Antibody variants against ribosomal protein uS17

The target is uS17, an RNA-binding protein of the small ribosomal subunit. The site consists mostly of beta strands, where hydrophobic side chains lie among lysines and arginines, and the binder is an antibody Fv.

Target sequence: MTADRNMRRTVVGRVVSDKMDKTIVVLVETYKTHPLYGKRMKFSKKFKAHDENNTAKVGDIVEIMETRPLSKDKRFRLVRIVEEAVIV

Starting design: VH: QVQLVQSGAEVKKPGASVKVSCKGSGYYSFNYDDHWVRQAPGQRLEWIGEIDLLFDFLYYNQKFKGRVTLTVDISASTAYMELSSLRSEDTAVYYCARSNDFFSEADAFDVWGQGTLVTVSS VL: DVVMTQSPLSLPVTPGEPASISCRSSQSLLDSNGNNLLNWYLQKPGQSPQLLIYGASNRFSGVPDRFSGSGSGTDFTLKISRVEAEDVGVYYCMQTAQRPYTFGQGTKVEIK

Backbone model:
């Protein structure tokens, strides 16, 4: 048994940067009603993820999964592209 | 494709506590909000509260504040609801449900557990 | 709390005929982005609820297109264009505009 199997978590979000080799930045945003005064507010977090083949592009909706740390701030890897960016 | 499987029915006496578990299939997504809802016999659905671990959001329906505790064990993909100081009017079927923040701004519960009957009687 | 009122509470229908369920809220369910924070669920006999419509009018994946939702603000409608035997159960609207989230009383749809 390995601890890595028990700690895998996923995140779905939008790629906001693909400038680094084999690295994307994924943004997760949600709108939630504030618990104290009932106003809907935007909450967001960014995640760095490994993209071995430089597959994902800015605007893509992607799923990333927790992995062993690949660098100080890179703890996720690209699993799949859920929705490709629309090019008009 | 995600399934939520809840713990079995429980019979409790007034004043006791109950802890209902809700195990999801597959990996836990940080996009989930975990919700709890109950339905007393012949009554409408009643929302108990929610927990979102990504943004550290926890909200209890004030009707249950002080008696309910919601937690999530991410490594087991399992949510828990504990209700203390049970009363006969707490007899109900308790459901867990998940919403996915990324796919719905309306916070719709797209996955539901099968329900857990909690009976409170002396 | 936002009060959700459904009508009718009981709706006997003949298979193949349309059905319509009303849901009214005590407060507007529109958010600042123009979304209606209103969802519809069906609870079939002996089952947990299942999502039908989210955001007032969006059909959830796998829901037949005979189901449609409409309305805005405080007045919402769920329609079934042709009722089938599998559609029996209790229909609930739920608002998520304000916590605590609240449900309507339910509308029991049954075959007469």
């Amino acid at each position: 048994m390995t601890a890595d199997r028990n700690m895998r978590r996923t995140v779905v979000g939008r790629v906001v940067s693909d400038k680094m080799d084999k690295t994307i930045v994924v943004l997760v945003e949600t709108y939630k009603t504030h618990p104290l005064y009932g106003k809907r507010m935007k909450f967001s977090k960014k995640f760095k993820a490994h993209d071995e083949n430089n597959t994902a592009k800015v605007g893509d909706i992607v799923e990333i999964m927790e992995t062993r740390p690949l660098s100080k701030d890179k703890r996720f890897r690209l699993v799949r592209i859920v929705e490709e960016a629309v090019i008009v | 494709q995600v399934q939520l499987v809840q713990s079995g029915a429980e019979v409790k006496k007034p004043g006791a506590s109950v802890k209902v578990s809700c195990k999801g299939s597959g990996y836990y997504s940080f996009n989930y909000d975990d919700h709890w809802v109950r339905q007393a016999p012949g009554q409408r659905l009643e929302w108990i509260g929610e927990i979102d671990l990504l943004f550290d959001f926890l909200y209890y329906n004030q009707k249950f504040k002080g008696r309910v505790t919601l937690t999530v064990d991410i490594s087991a993909s399992t949510a828990y609801m504990e209700l203390s100081s049970l009363r006969s009017e707490d007899t109900a079927v308790y459901y867990c449900a998940r919403s996915n923040d990324f796919f719905s701004e309306a916070d719709a519960f797209d996955v539901w557990g099968q329900g857990t009957l909690v009976t409170v009687s002396s | 709390d936002v009060v959700m009122t459904q009508s009718p509470l009981s709706l006997p229908v003949t298979p193949g005929e349309p059905a319509s369920i009303s849901c009214r809220s005590s407060q507007s369910l529109l958010d600042s982005n123009g979304n209606n924070l209103l969802n519809w669920y069906l609870q079939k006999p002996g089952q947990s609820p299942q999502l039908l419509i989210y955001g007032a009018s969006n059909r959830f994946s796998g829901v037949p297109d005979r189901f449609s939702g409409s309305g805005s603000g405080t007045d919402f409608t769920l329609k079934i264009s042709r009722v089938e035997a599998e559609d029996v159960g209790v229909y609930y609207c739920m608002q998520t505009a304000q916590r605590p989230y609240t449900f309507g009383q339910g509308t029991k749809v049954e075959i007469k």

Residues are numbered sequentially along each chain, not by an antibody scheme. Every structure and outcome here comes from computation, with nothing measured at the bench.

In the starting model, CDR-H1 makes backbone hydrogen bonds with target Thr10, while CDR-H2 lays hydrophobic side chains across target Val28, Pro35, Phe43 and Phe47. Heavy-chain Asp33, Asp52 and Asp101 form salt bridges with target Lys32, and light-chain Asp31 pairs with target Arg40. Each variant is made from, and compared with, the best design so far, which I call the working design.

1. With tryptophan in place of heavy-chain Tyr27 and serine in place of heavy-chain Phe55, predicted engagement of the target wanes sharply. Tyr27, in CDR-H1, hydrogen-bonds to target Arg8 and rests against Met65, while Phe55, in CDR-H2, covers target Thr30, Phe43 and Ser44. The variant cannot be placed reliably, so its contacts are unknown. Serine is probably too small to cover that patch, though the bulkier tryptophan may also contribute.

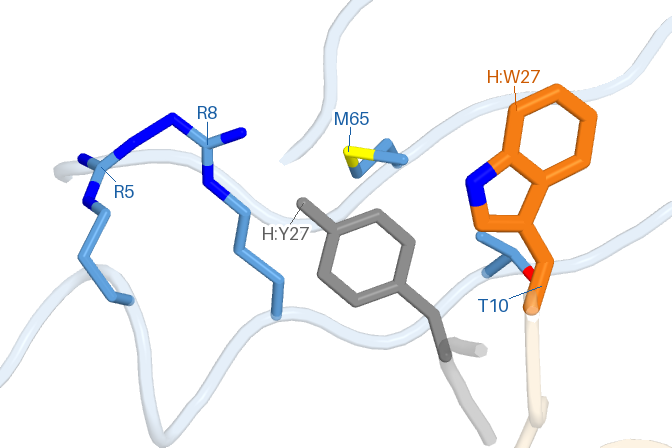
Tryptophan in place of heavy-chain Tyr27, overlaid on the earlier pose, with the old side chain gray, the new one orange, and target Arg5, Arg8, Thr10 and Met65 blue. These views use one predicted model apiece and draw its polar contacts as dashes; a bond that most other predictions lack is treated as absent in the text.

2. This variant has threonine in place of heavy-chain Ser29 and tryptophan in place of heavy-chain Phe57, and I'd call it a loser for predicted binding. Ser29 only grazes target Thr10, whereas Phe57, in CDR-H2, lies against target Lys32 and Pro35. Both changes add bulk, so crowding is plausible, but there is no dependable pose to check that against.

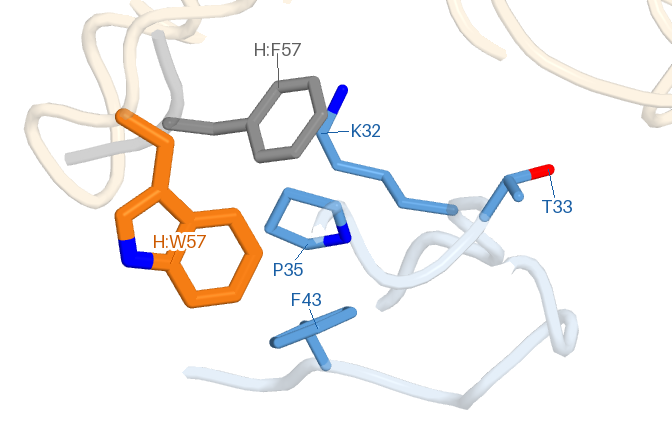
Tryptophan in place of heavy-chain Phe57, overlaid on the earlier pose beside target Lys32, Thr33, Pro35 and Phe43.

3. With tryptophan in place of heavy-chain Asp33 and leucine in place of light-chain Ala97, modelled affinity probably rises above that of the working design. In CDR-H1, a salt bridge to target Lys32 gives way to a ring lying against the lysine. In CDR-L3, where alanine hardly reached target Thr33, Leu97 hydrogen-bonds to it through its backbone. Target Lys32 also swaps heavy-chain Asp52 for Asp107 as a partner, and heavy-chain Asn31 gains contact with target Val11. The lysine may have had acidic partners to spare, but either change could account for the gain. Both are carried forward.

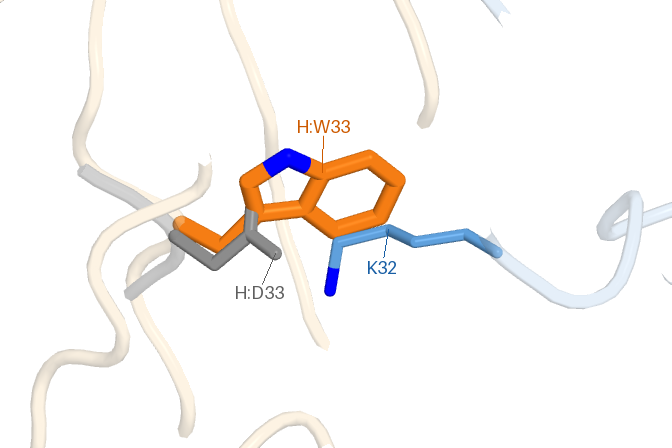
Tryptophan in place of heavy-chain Asp33, with target Lys32.

4. On this prediction, aspartate in place of heavy-chain Tyr28 and glycine in place of light-chain Thr96 would make binding much weaker. Tyr28 pairs backbone to backbone with target Thr10, and Thr96, in CDR-L3, just brushes target Thr33 and Arg40. No trustworthy pose emerges, and the old contacts do not explain so large a loss. These side chains may help their loops hold shape.

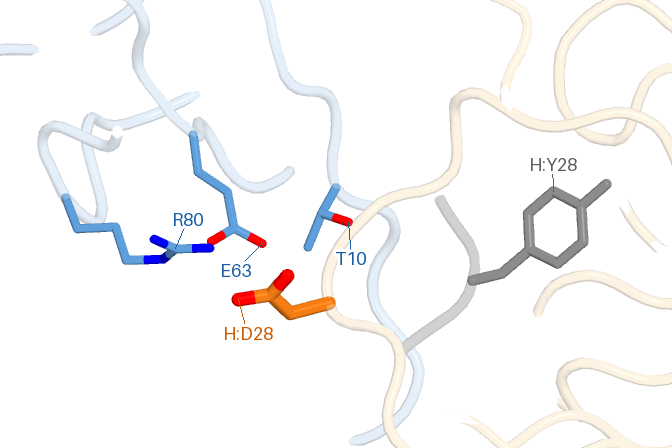
Aspartate in place of heavy-chain Tyr28, overlaid on the earlier pose with target Thr10, Glu63 and Arg80.

5. With glutamate in place of heavy-chain Phe30 and tyrosine in place of heavy-chain Phe57, computed engagement falls steeply. Phe30, in CDR-H1, sits against target Arg9 and Val11 and pairs with the backbone of Thr10. Phe57 now lies on target Pro35 and Phe43. The variant's placement is uncertain, but I suspect that a carboxylate and an added hydroxyl sit poorly in these largely nonpolar contacts.

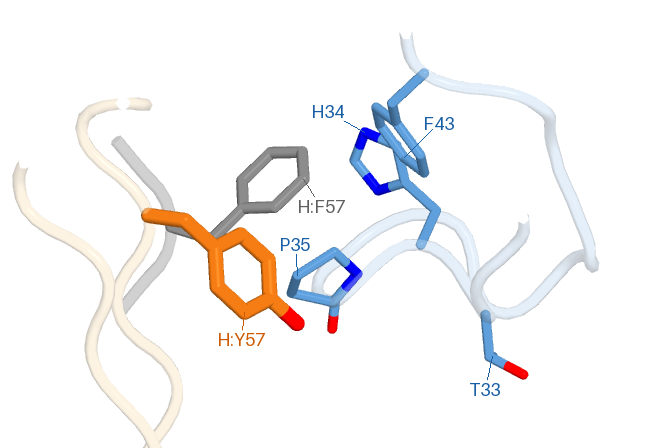
Tyrosine in place of heavy-chain Phe57, overlaid on the earlier pose near target Thr33, His34, Pro35 and Phe43.

6. Glutamate in place of heavy-chain Tyr28, with serine in place of light-chain Arg99, is a pair I'd expect to lose ground in binding. Glu28 keeps the backbone pairing with target Thr10. In CDR-L3, Ser99 gives up arginine's hydrogen bond to the backbone of target Thr33 and merely skims Pro35. Heavy-chain Asn31 and Leu54 lose touch with target Val11 and Val28, respectively. A new salt bridge from heavy-chain Glu50 to target Lys32 apparently does not make up for the looser fit.

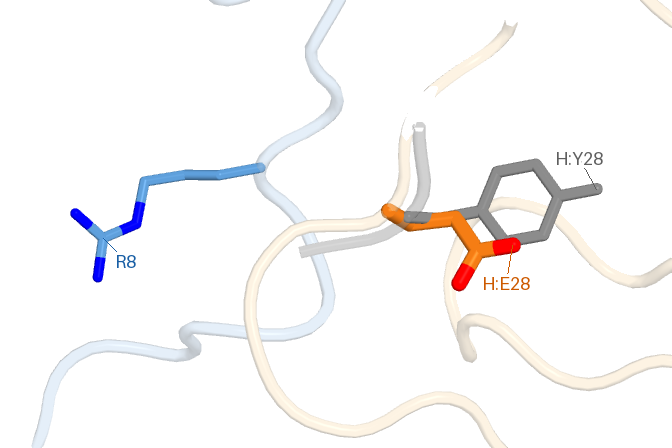
Glutamate in place of heavy-chain Tyr28, with target Arg8.

7. With leucine in place of heavy-chain Ser29 and isoleucine in place of light-chain Ser32, predicted affinity probably sinks far below that of the working design. Ser29 lightly touches target Thr10 and Val11, while Leu29 makes no lasting contact, and neither residue at light-chain position 32 does either. The damage appears next door: heavy-chain Tyr27 comes away from target Arg8 and Met65, and heavy-chain Tyr28 loses its backbone bond to target Thr10. Heavy-chain Glu50 again picks up target Lys32. I infer that leucine disturbs the way CDR-H1 lies along the strand.

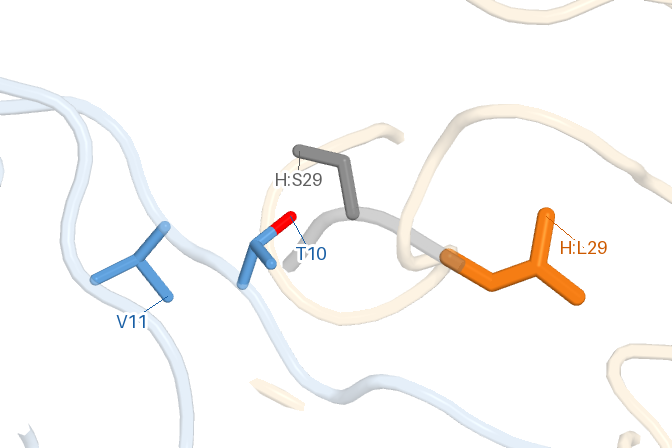
Leucine in place of heavy-chain Ser29, with target Thr10 and Val11.

8. Histidine in place of heavy-chain Phe30 and phenylalanine in place of heavy-chain Leu54 would, as modelled, weaken binding greatly. Phe30 contacts target Arg9 and Val11. Leu54, in CDR-H2, nestles among target Val28, Lys45 and Phe47, and its backbone hydrogen-bonds to that lysine. Histidine may be too polar or phenylalanine too large, but without a reliable pose I cannot say which.

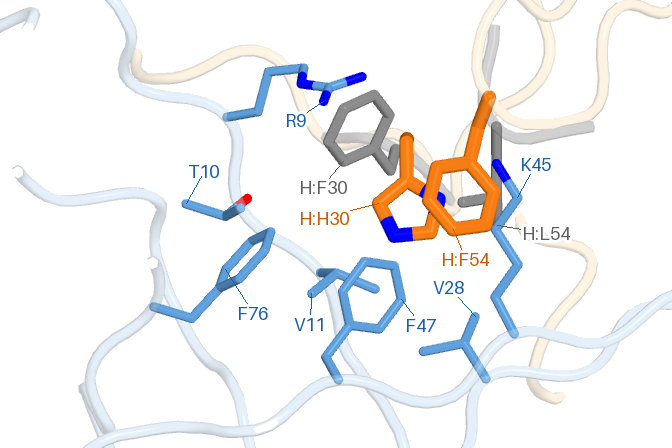
Phenylalanine in place of heavy-chain Leu54 and histidine in place of heavy-chain Phe30, with target Arg9, Val11, Val28, Lys45 and Phe47.

9. With tyrosine in place of heavy-chain Trp33 and asparagine in place of heavy-chain Asp107, predicted engagement wanes. Tyrosine still leans on target Lys32, as tryptophan did. In CDR-H3, however, Asn107 cannot keep aspartate's salt bridge to that lysine and makes only glancing contact with target Tyr31, Lys32 and Arg40. The pose shifts, and heavy-chain Asn31 leaves target Val11. The lost charge pair seems the likelier cause, although it is not tested alone.

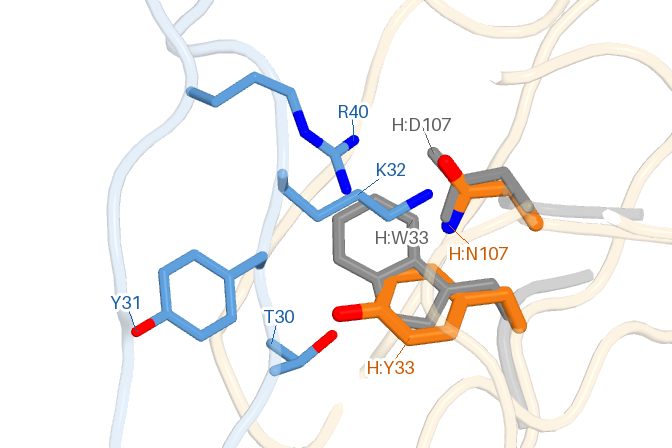
Asparagine in place of heavy-chain Asp107 and tyrosine in place of heavy-chain Trp33, with target Thr30, Tyr31, Lys32 and Arg40.

10. This variant has phenylalanine in place of heavy-chain Trp33 and proline in place of light-chain Arg99, and I'd call it about neutral for predicted binding. The smaller ring keeps the contact with target Lys32, and proline rests against target Thr33 where arginine made a hydrogen bond. Target Lys32 gains a salt bridge from heavy-chain Glu50 and a hydrogen bond from light-chain Tyr101, while heavy-chain Asn31 loses target Val11. The trades seem to cancel, and the working design stays as it is.

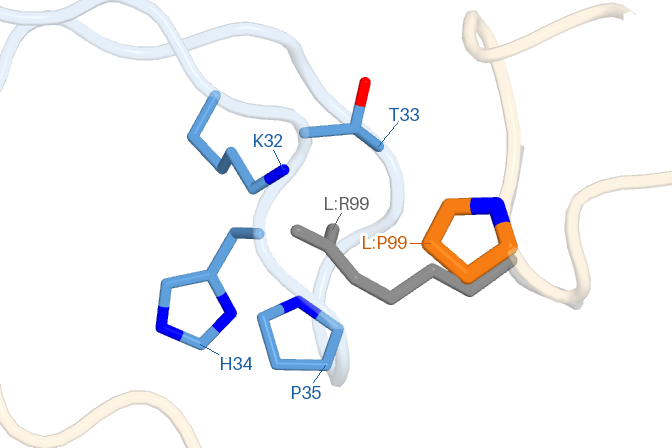
Proline in place of light-chain Arg99, with target Lys32, Thr33, His34 and Pro35.

11. With tryptophan in place of both heavy-chain Asn31 and heavy-chain Phe102, computed affinity probably drops below that of the working design. Asn31 touches target Val11 and Val12 and hydrogen-bonds to the latter's backbone. Trp31 instead spreads over target Arg9, Val11, Glu66 and Phe76 and pairs with the Thr10 backbone. In CDR-H3, Trp102 keeps target Val12 and Ile61 but loses Gly13. Heavy-chain Tyr27, Phe30 and Leu54 lose their packing against target Arg8, Val11 and Val28, respectively, so the added bulk seems to win contacts at its neighbours' expense.

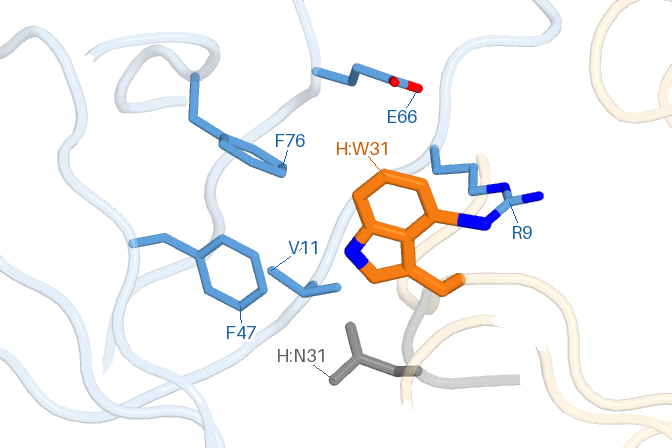
Tryptophan in place of heavy-chain Asn31, with the old binder overlaid on the new pose beside target Arg9, Val11, Phe47, Glu66 and Phe76.

12. On this prediction, leucine in place of heavy-chain Phe30 and asparagine in place of heavy-chain Asp101 would make binding stronger. Leu30 preserves the contacts with target Arg9 and Val11 and the backbone bond to Thr10, and it also reaches Phe47. Asn101, in CDR-H3, stays against target Thr30 but gives up the salt bridge to Lys32. The branched leucine may fit the hydrophobic patch better, and a neutral amide may be cheaper to bury than a carboxylate. Both changes join the working design.

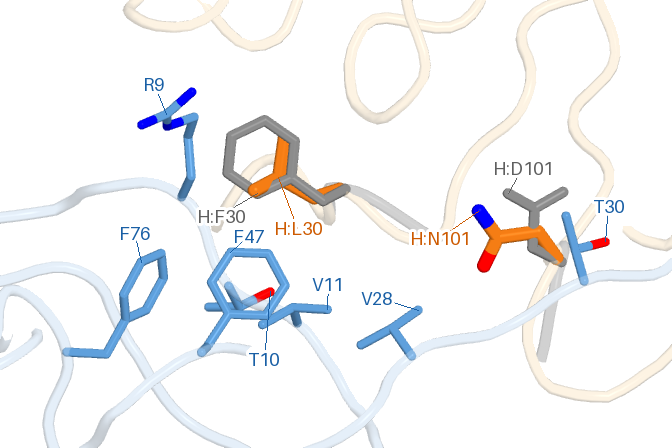
Leucine in place of heavy-chain Phe30 and asparagine in place of heavy-chain Asp101, with target Arg9, Thr10, Val11, Thr30 and Phe47.

13. With valine in place of heavy-chain Trp33 and methionine in place of heavy-chain Glu105, predicted engagement intensifies. The changed residues' own contacts do not explain this. Valine scarcely reaches target Lys32, where tryptophan lay, and Met105, in CDR-H3, keeps neither glutamate's contact with target Tyr31 nor its backbone bond to Arg40. Elsewhere, heavy-chain Asp52 regains its salt bridge to target Lys32, and heavy-chain Asn101 hydrogen-bonds to the same lysine. Heavy-chain Phe103 meets target Val12, although heavy-chain Asn31 loses target Val11. Perhaps the surrounding loops can now settle better. Both changes are kept.

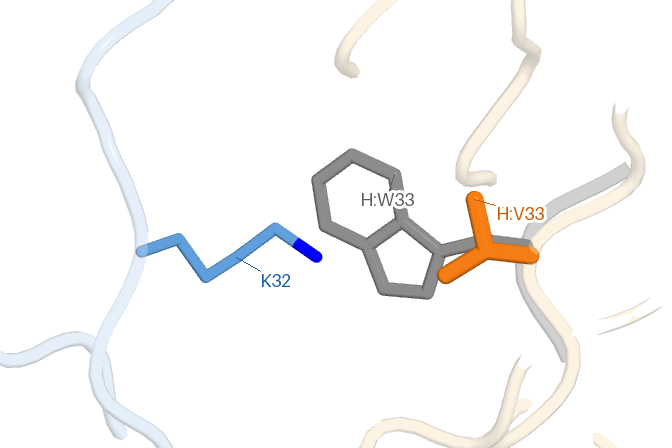
Valine in place of heavy-chain Trp33, with target Lys32.

14. Glutamate in place of light-chain Asp31, with isoleucine in place of light-chain Asn33, is a pair I'd call roughly neutral for modelled binding. Both sit in CDR-L1. Glu31 still lies against target Arg40 but loses the salt bridge, and Ile33 touches target Tyr31 as asparagine did. This edge of the interface appears fairly tolerant, and neither change is carried forward.

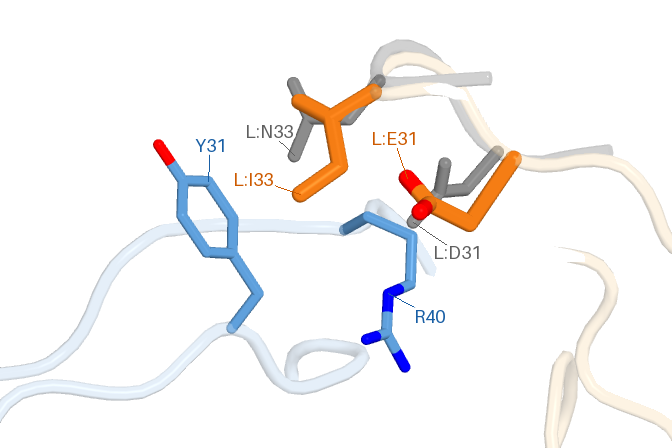
Glutamate in place of light-chain Asp31 and isoleucine in place of light-chain Asn33, with target Tyr31 and Arg40.

15. With arginine in place of heavy-chain Leu30 and tryptophan in place of light-chain Asp31, predicted affinity probably sinks below that of the working design. Arg30 keeps the contacts with target Thr10 and Val11 and finds a salt bridge to Glu66, but it loses target Phe47 and brings its positive charge close to target Arg9. Trp31 covers target Tyr31 and Arg40 without aspartate's salt bridge. Repulsion and lost hydrophobic contact plausibly outweigh the gains, and the working design stands.

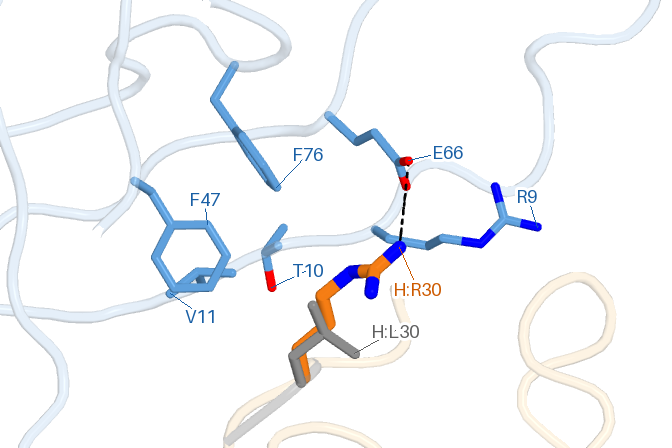
Arginine in place of heavy-chain Leu30, with target Arg9, Thr10, Val11, Phe47, Glu66 and Phe76.

The best design overall is variant 13, which has a confidently modelled interface and is predicted to bind far better than the start. It differs from the start by heavy-chain Leu30, Val33, Asn101 and Met105 and light-chain Leu97.

Final design: VH: QVQLVQSGAEVKKPGASVKVSCKGSGYYSLNYVDHWVRQAPGQRLEWIGEIDLLFDFLYYNQKFKGRVTLTVDISASTAYMELSSLRSEDTAVYYCARSNNFFSMADAFDVWGQGTLVTVSS VL: DVVMTQSPLSLPVTPGEPASISCRSSQSLLDSNGNNLLNWYLQKPGQSPQLLIYGASNRFSGVPDRFSGSGSGTDFTLKISRVEAEDVGVYYCMQTLQRPYTFGQGTKVEIK

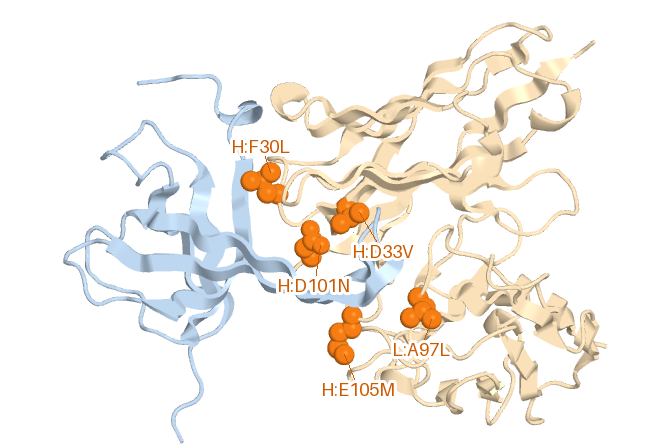
The whole final complex, with the target pale blue, the binder pale orange and the side chains that differ from the start as orange spheres.

Because every change comes paired with another, what this target wants at any single position is an inference. Along target Arg8 to Val12, the predictions favor a CDR-H1 that pairs with the Thr10 backbone through heavy-chain positions 28 and 30. In that loop they favor tyrosines at 27 and 28, a small serine at 29, a hydrophobic residue such as leucine at 30, and asparagine at 31 to bond with the backbone of target Val12. Much of the nonpolar contact comes from heavy-chain Leu54, Phe55 and Phe57, over target Val28, Phe47, Phe43 and Pro35, and from heavy-chain Phe102 and Phe103 around target Val12.

At target Lys32, the predictions favor a salt bridge backed by a neutral hydrogen bond, from heavy-chain Asp52 and Asn101, over the starting cluster of acids. Heavy-chain position 33 needs neither a charge nor a ring. Target Arg40 is met by acidic heavy-chain Asp107 and light-chain Asp31, while light-chain Leu97 and Arg99 hydrogen-bond to target Thr33, with some latitude at light-chain positions 31 and 99. The predictions argue against polar or charged residues at heavy-chain 30, acids at heavy-chain 28, a small polar residue at heavy-chain 55, and extra bulk at heavy-chain 27, 29, 31, 54, 57 or 102.